Antibody Fv substitutions at the surface of LpdD

The target is the protein LpdD from Lactiplantibacillus plantarum. Its binding site spans two helical stretches and the loops nearby.

Target sequence: MATFTTEQAGYQMQAILQVIGYDLLIVVTGGTNPHIGDVTTLTASTVPETVKFPSHDGRFHKDNFISERMAKRIQRYLAGSCTITAGIHVNQITKAQIAAAAPMTDDLSRQIISWLQAHPVQAEKPEYYGQDEQPR

Starting Fv: VH: EVQLVQSGAEVKKPGESLKISCKGSGYDFLRSPMAWVRQMPGKGLEWMGMIYALRGVARYSPSFQGQVTISADKSITTAYLQWSSLKASDTAMYYCARVSLFLAGALDYWGQGTLVTVSS VL: DIVMTQTPLSSPVTLGQPASISCRSSQSLTDDLGFIFLSWLQQRPGQPPRLLIYKGSKRFSGVPDRFSGSGAGTDFTLKISRVEAEDVGVYYCMQSLDEPFTFGGGTKVEIK

This is the structural model for those sequences.
């Protein structure tokens, strides 16, 4: 599990990456009341699909923008499936803070891609069964 | 050490079927796609497509879509390139190559090639 | 499809002298995050291709430091600082930004 952060325009976003075999779970949160506003799912070969949850208070309506943007940035690096959730809440969000969401998402995406390239997933199980036919 | 070992040369007649193979070893076969690349005699390189072996998903260059089948058997870490009906114009050297996601999609390791000759 | 144009088609060089190969793409090979999807391959006579350079400028493992890559966007260069007899062959650029992956037409390096 790895954690990445970015900060612009007076608020922070965080991404938590969980590697599950060949698959990725990414949870993006930000602002004062983090939540899960949507889920985007993809593989390297499928068109990303999003399910949005009803807004808690109607303030920041672009959770799917974040998860979908991240999906497009990381898709080519996927070996398996990926699930991205996003939930950002900033009280009295300004136009500058809304505009910052794109570069903040890209910054998190760069950090995730760099981390994946530096931390290759564990290789296949050792092939020891042929010698004595017993697991280790 | 990463190795890609291809099946031997083939001499065929037009209309015959053919399936050639590429066995990968020394890396996680399910983590990296395997590409097929054609080189016609005296010509350059052409990317035909690739296979993501984890879920068995093949992707094709539009020039080869419907002309060949790309597949894999993950239990023996082997990718395949297959024709249902060969043409004389299929005469070429065929390479498999590993797609390295960490190297931005570069083809970092190559098989030795399989020469396919199709003639009457 | 991204068109890759290599020049020259043939580069006869004297042993120990430099060689320079140009590759131009029909669109930028730098993505929105700043990553570069250009690689260089060498194919010696009678052999499969091998990777020399990835991400525009990074040498692959085991590649001598006389090979260097440079460039960004649409214009890329492979240089061999001192050509050796073993460098004879055909050099290809390749893009992996968009499917289908595409290659340049090749540049034949030969000793004159």
């Amino acid at each position: 599990m790895a954690t990445f952060t970015t900060e612009q325009a007076g608020y922070q976003m965080q991404a938590i990456l969980q590697v599950i075999g060949y698959d990725l779970l990414i949870v993006v949160t930000g602002g004062t009341n983090p939540h899960i506003g949507d889920v985007t799912t993809l593989t390297a070969s499928t068109v990303p699909e999003t399910v949005k949850f009803p807004s808690h208070d109607g303030r920041f309506h672009k959770d799917n923008f974040i998860s979908e943007r991240m999906a497009k940035r990381i898709q080519r690096y996927l070996a398996g499936s990926c699930t991205i959730t996003a939930g950002i809440h900033v009280n009295q969000i300004t136009k500058a803070q809304i505009a910052a969401a794109a570069p903040m998402t890209d910054d998190l995406s760069r950090q995730i891609i760099s981390w994946l390239q530096a931390h290759p997933v564990q290789a296949e199980k050792p092939e020891y069964y042929g010698q004595d036919e017993q697991p280790r | 050490e990463v190795q890609l070992v291809q099946s031997g040369a083939e001499v065929k007649k037009p209309g015959e079927s053919l399936k050639i193979s590429c066995k990968g070893s020394g890396y996680d076969f399910l983590r990296s796609p395997m590409a097929w690349v054609r080189q016609m005699p005296g010509k350059g390189l052409e990317w035909m497509g690739m296979i993501y072996a984890l879920r068995g998903v093949a992707r094709y260059s539009p020039s080869f879509q419907g002309q060949v089948t790309i597949s894999a058997d993950k239990s023996i870490t082997t990718a395949y390139l297959q024709w249902s009906s060969l043409k004389a114009s299929d005469t070429a050297m065929y390479y498999c190559a590993r797609v390295s996601l960490f190297l931005a999609g570069a083809l970092d390791y190559w098989g030795q090639g399989t020469l396919v000759t199709v003639s009457s | 499809d991204i068109v890759m144009t290599q020049t020259p088609l043939s580069s006869p060089v004297t042993l120990g002298q430099p060689a320079s190969i140009s590759c131009r793409s029909s669109q930028s090979l730098t993505d929105d995050l700043g990553f570069i999807f250009l690689s260089w391959l060498q194919q010696r006579p009678g052999q499969p291709p091998r990777l020399l350079i990835y991400k525009g400028s990074k040498r692959f493992s085991g590649v001598p430091d006389r090979f260097s890559g440079s460039g960004a966007g649409t214009d890329f260069t492979l240089k061999i600082s001192r050509v050796e007899a073993e460098d004879v062959g055909v050099y290809y650029c390749m893009q992996s930004l968009d499917e289908p992956f595409t290659f340049g037409g090749g540049t034949k390096v030969e000793i004159k």

All structures are computed, and each change in binding reflects a model's assessment of the predicted interface rather than a measurement. Binder residues are marked HC (heavy chain) or LC (light chain), and unmarked residues belong to the target. Numbering is sequential along each chain. Each mutant is built on and compared with the baseline, the best design so far.

1. What do HC D28I, HC R55Y and LC L97E do together? Result: The mutant is predicted to bind worse, so the baseline stays. HC I28 still packs against Y22 but cannot keep the aspartate's hydrogen bond. HC Y55 trades a salt bridge with D23 for packing against T43 and G80, while LC E97 adds a salt bridge to R76. No single substitution can be blamed.

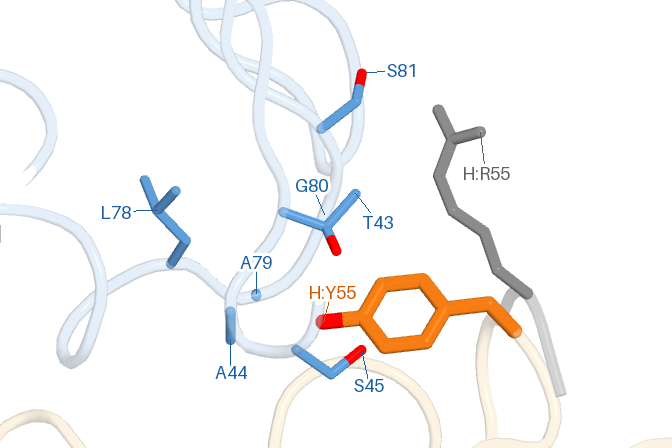
HC R55Y is shown near T43, S45 and G80, with the old side chain gray, the new one orange and target residues blue. The close-ups each come from a single predicted structure, whose polar contacts are dashed; the discussion ignores those that don't recur across predictions.

2. How does LC L33A fare? Result: It is expected to reduce affinity greatly and is dropped. The CDR-L1 leucine lies against R73, D106, S109 and R110, and its backbone hydrogen-bonds to R110. With alanine, the model cannot place the Fv reliably. A methyl group is probably too small to fill this space between the helices.

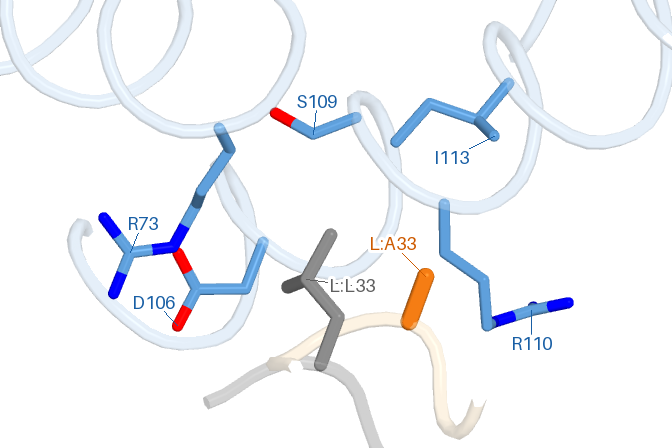
LC L33A is shown with R73, D106, S109, R110 and I113.

3. What follows from pairing HC D28Y with LC L97Q? Result: This is a far poorer predicted binder, and neither substitution is kept. HC Y28, in CDR-H1, leaves Y22 for V121 and K125, and CDR-H2 loses contacts with Y22 and D23. LC Q97 retains the backbone hydrogen bond to R76. Disruption around Y22 is a plausible cause, though neither substitution is tested alone.

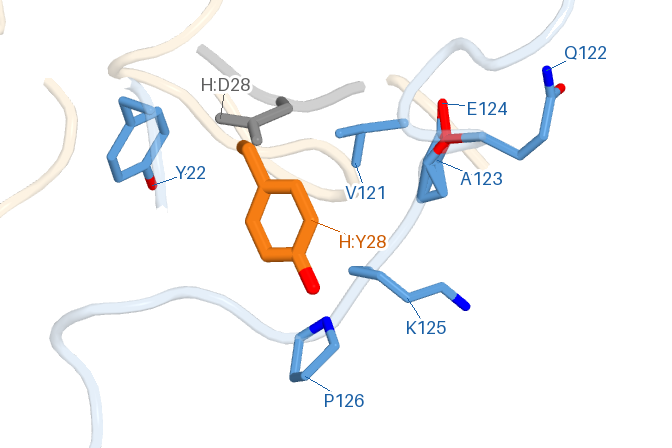
HC D28Y is shown with Y22 and the stretch from V121 to P126.

4. What is the effect of HC R55N? Result: Predicted affinity is about the same, and the baseline stands. This CDR-H2 position gives up its salt bridge with D23 and only grazes T43 and S45. The bridge may matter little, or a new one between HC E1 and K125 may compensate.

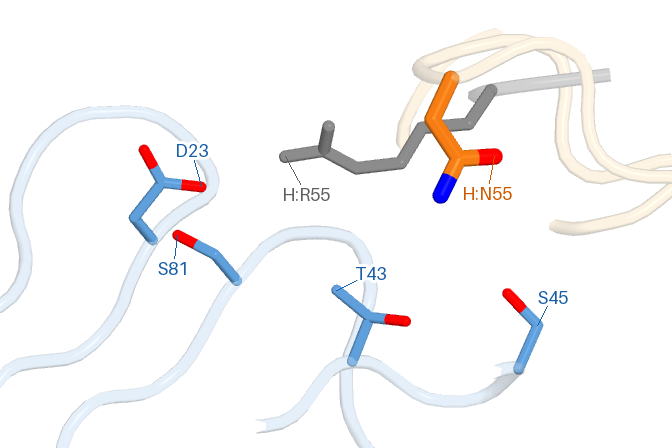
HC R55N is shown with D23, T43, S45 and S81.

5. What happens with LC L33Y? Result: By the model, the mutant is far less likely to bind, so leucine stays. Its contacts with the helices give way to a placement too uncertain to interpret. A rigid aromatic ring may not fit where the branched leucine sits.

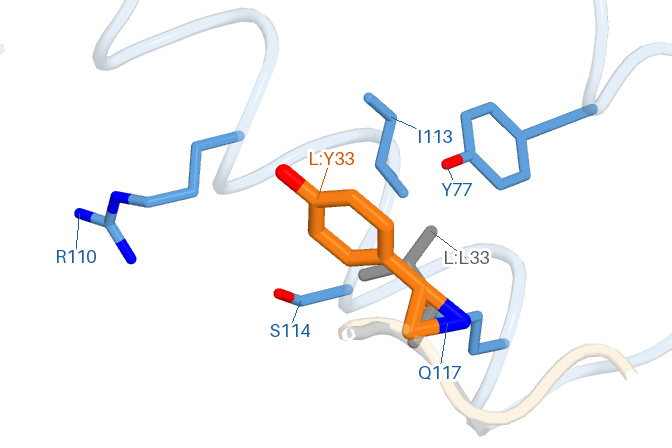
LC L33Y is shown near Y77, R110 and I113, with the old binder laid onto the new pose.

6. How does HC L54H compare with the baseline? Result: It is predicted to bind about equally well and is not adopted. Histidine rests against Y22 just as leucine does, suggesting that this CDR-H2 contact tolerates a more polar side chain of similar size.

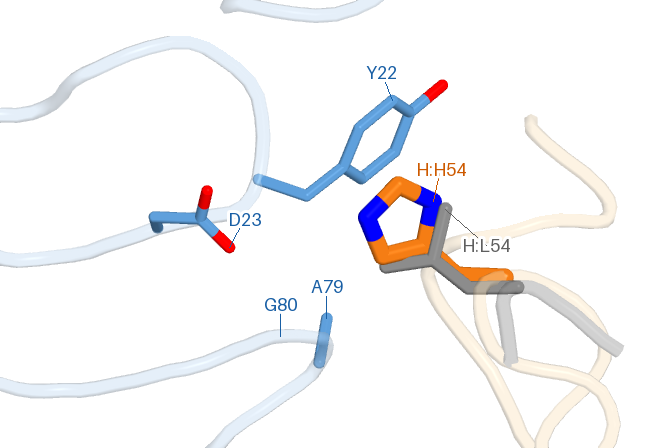
HC L54H is shown with Y22, D23, A79 and G80.

7. What does LC L33Q do? Result: It is expected to hurt badly and is set aside. The model finds no dependable arrangement for the complex. Glutamine is close to leucine in size but polar, so together with alanine and tyrosine it suggests that the patch around R73 and D106 needs both nonpolar character and the proper shape.

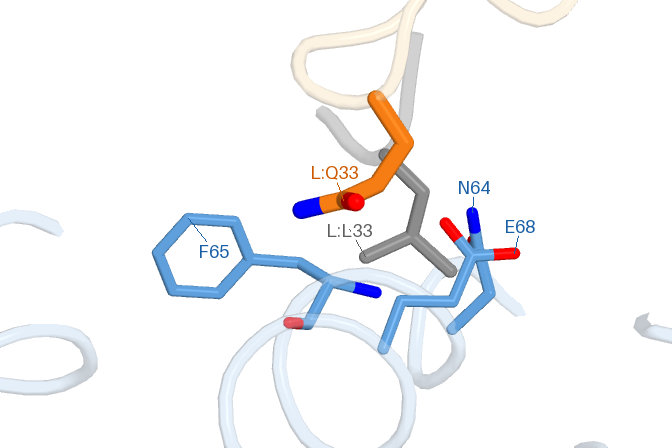
LC L33Q is shown near N64, F65 and E68, with the old binder laid onto the new pose.

8. What comes of HC R55E? Result: It is expected to enhance affinity slightly and becomes the baseline. Glutamate replaces the D23 salt bridge with hydrogen bonds to T43 and S45, whose hydroxyls suit a carboxylate. It may reach them better than the shorter asparagine. The Fv also shifts, moving HC L30 from Y22 to Y128 and bringing HC R31 against A79, so the gain need not be purely local.

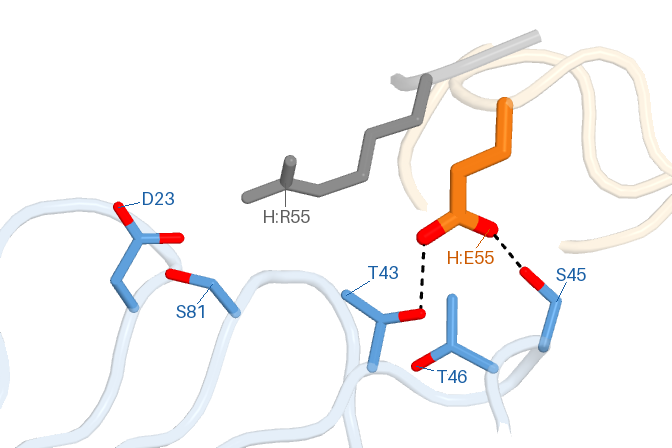
HC R55E is shown with D23, T43, S45, T46 and S81.

9. How does HC A53L fare? Result: Predicted binding is essentially unchanged, and alanine is retained. Neither residue makes lasting contact with the target from this CDR-H2 position, which probably explains why the added bulk matters little.

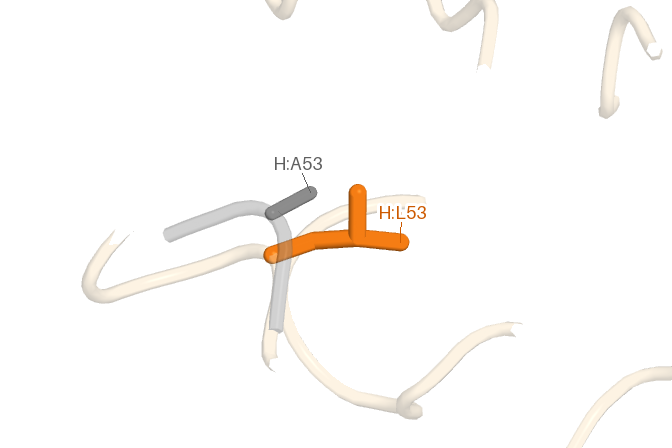
HC A53L is shown, with no target residue close enough to draw.

10. What do HC Y52L and LC L97F do together? Result: The pair is expected to reduce affinity and is not carried forward. In CDR-H2, the tyrosine covers A44 and S45, whereas leucine only brushes A44, and the Fv shifts. LC F97 preserves the backbone hydrogen bond to R76. Loss of the broad tyrosine ring is the likelier cause, although the pairing leaves this unproven.

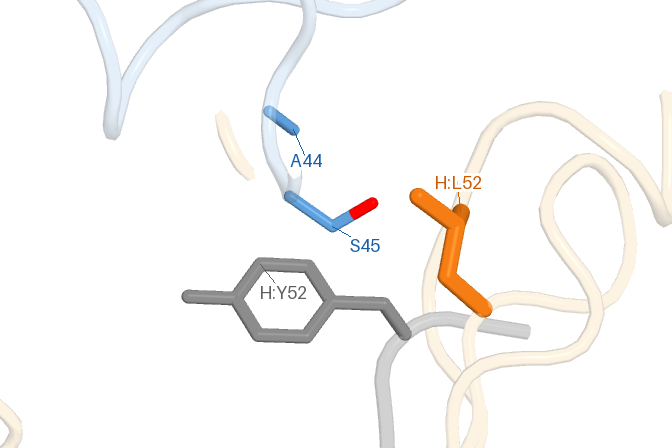
HC Y52L is shown with A44 and S45.

11. What is the effect of HC R31A with HC F102Y? Result: The mutant is predicted to bind better, and both substitutions enter the baseline. HC A31 keeps contact with Y22 but loses A79. In CDR-H3, HC Y102 lies against L116, Q117 and P120, where phenylalanine meets only P120. HC L30 and HC L54 also return to Y22. Broader packing may explain the gain, but the credit cannot be divided.

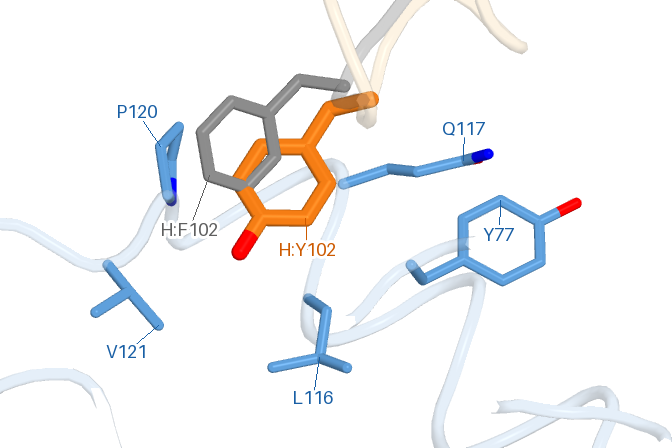
HC F102Y is shown with Y77, L116, Q117, P120 and V121.

12. What happens with HC S32Y? Result: It gives a slightly better predicted binder, which becomes the baseline. Neither serine nor tyrosine steadily touches the target from this CDR-H1 position. A hydrogen bond appears between the HC L101 backbone and Q117, so the effect may be indirect, perhaps through the positioning of CDR-H3.

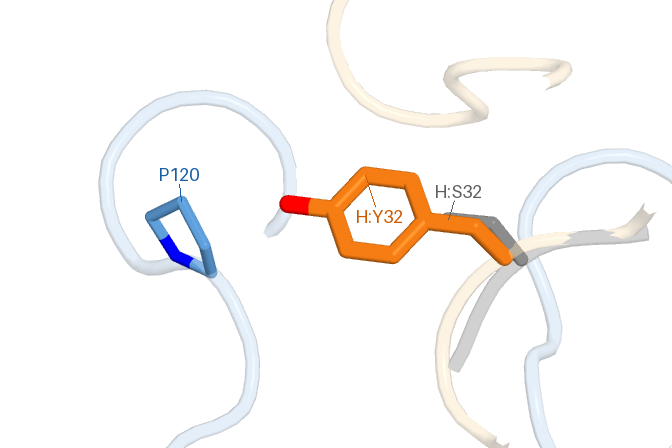
HC S32Y is shown with P120.

13. How does the combination of HC L101I, HC A104N and LC L97F fare? Result: It is expected to help slightly, and all three join the baseline. HC I101 keeps the leucine's contacts with Y77, A79 and Q117, and LC F97 keeps the backbone bond to R76. In CDR-H3, the HC N104 amide hydrogen-bonds to Q117, which alanine scarcely reaches, and the HC Y102 backbone also gains a bond to Q117. These bonds may account for the gain, though no substitution is isolated.

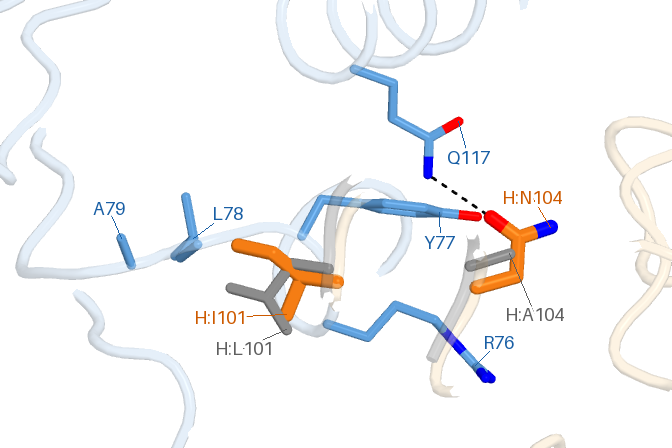
HC L101I and HC A104N are shown with R76, Y77, L78, A79 and Q117.

14. What does HC Y27E do? Result: The mutant is slightly less likely to bind, by the model, so tyrosine stays. The tyrosine has no stable target contact, and glutamate only skims A123. However, neighbouring HC D28 loses its hydrogen bond and packing with Y22, suggesting that the ring supports the shape of CDR-H1.

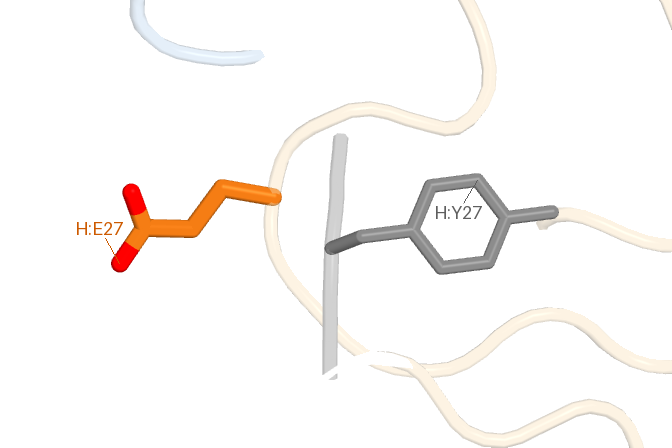
HC Y27E is shown, with no target residue close enough to draw.

15. What follows from HC L54V, HC V57N and LC F97W? Result: The mutant is predicted to bind worse, leaving the baseline unchanged. HC V54 still meets Y22, HC N57 exchanges packing against S45 for a hydrogen bond, and LC W97 adds packing against R76. Elsewhere, HC Y102 loses packing with Q117, as does LC D32 with R73. These mixed changes do not clearly explain the outcome.

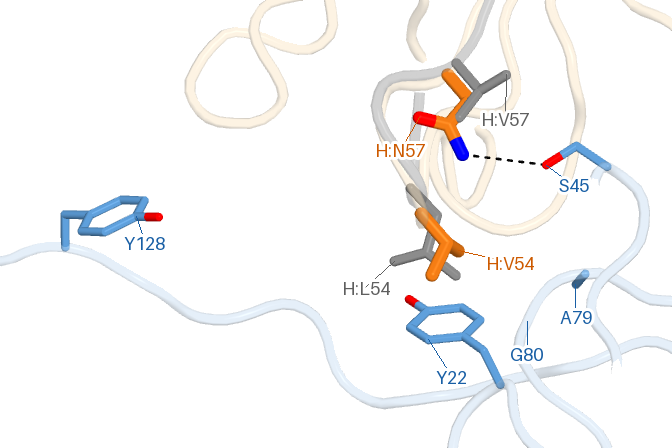
HC L54V and HC V57N are shown with Y22, S45, A79, G80 and Y128.

The best design overall is mutant 13, which is predicted to bind far better than the start and has a confidently modelled interface. It carries HC R31A, HC S32Y, HC R55E, HC L101I, HC F102Y, HC A104N and LC L97F.

Final Fv: VH: EVQLVQSGAEVKKPGESLKISCKGSGYDFLAYPMAWVRQMPGKGLEWMGMIYALEGVARYSPSFQGQVTISADKSITTAYLQWSSLKASDTAMYYCARVSIYLNGALDYWGQGTLVTVSS VL: DIVMTQTPLSSPVTLGQPASISCRSSQSLTDDLGFIFLSWLQQRPGQPPRLLIYKGSKRFSGVPDRFSGSGAGTDFTLKISRVEAEDVGVYYCMQSFDEPFTFGGGTKVEIK

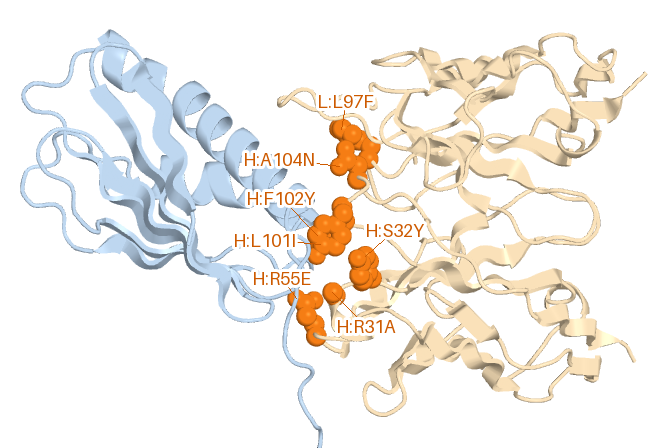
The final complex is shown with the target pale blue, the binder pale orange and side chains that differ from the start as orange spheres.

On the target's helices, the predictions most clearly favor leucine at LC 33, against R73 and D106. Nearby, acidic LC D32 pairs with R73, aromatic LC F35 covers R110 and I113, and LC F37 covers R76 and Y77. LC 97 holds R76 through its backbone with every side chain tried. In CDR-H3, the favored set is an aliphatic residue at HC 101 against Y77 and A79, tyrosine at HC 102 against Q117 and P120, and an amide at HC 104 for Q117.

On the target's loops, the predictions favor HC D28 hydrogen-bonding to Y22, HC Y52 covering A44 and S45, and HC E55 bonding to T43 and S45, with tyrosines at HC 27 and HC 32 as possible indirect supports. They argue strongly against small, polar or aromatic replacements at LC 33. More tentatively, since the evidence comes from combined substitutions, they disfavor bulky hydrophobic residues at HC 28 and removal of the ring at HC 52.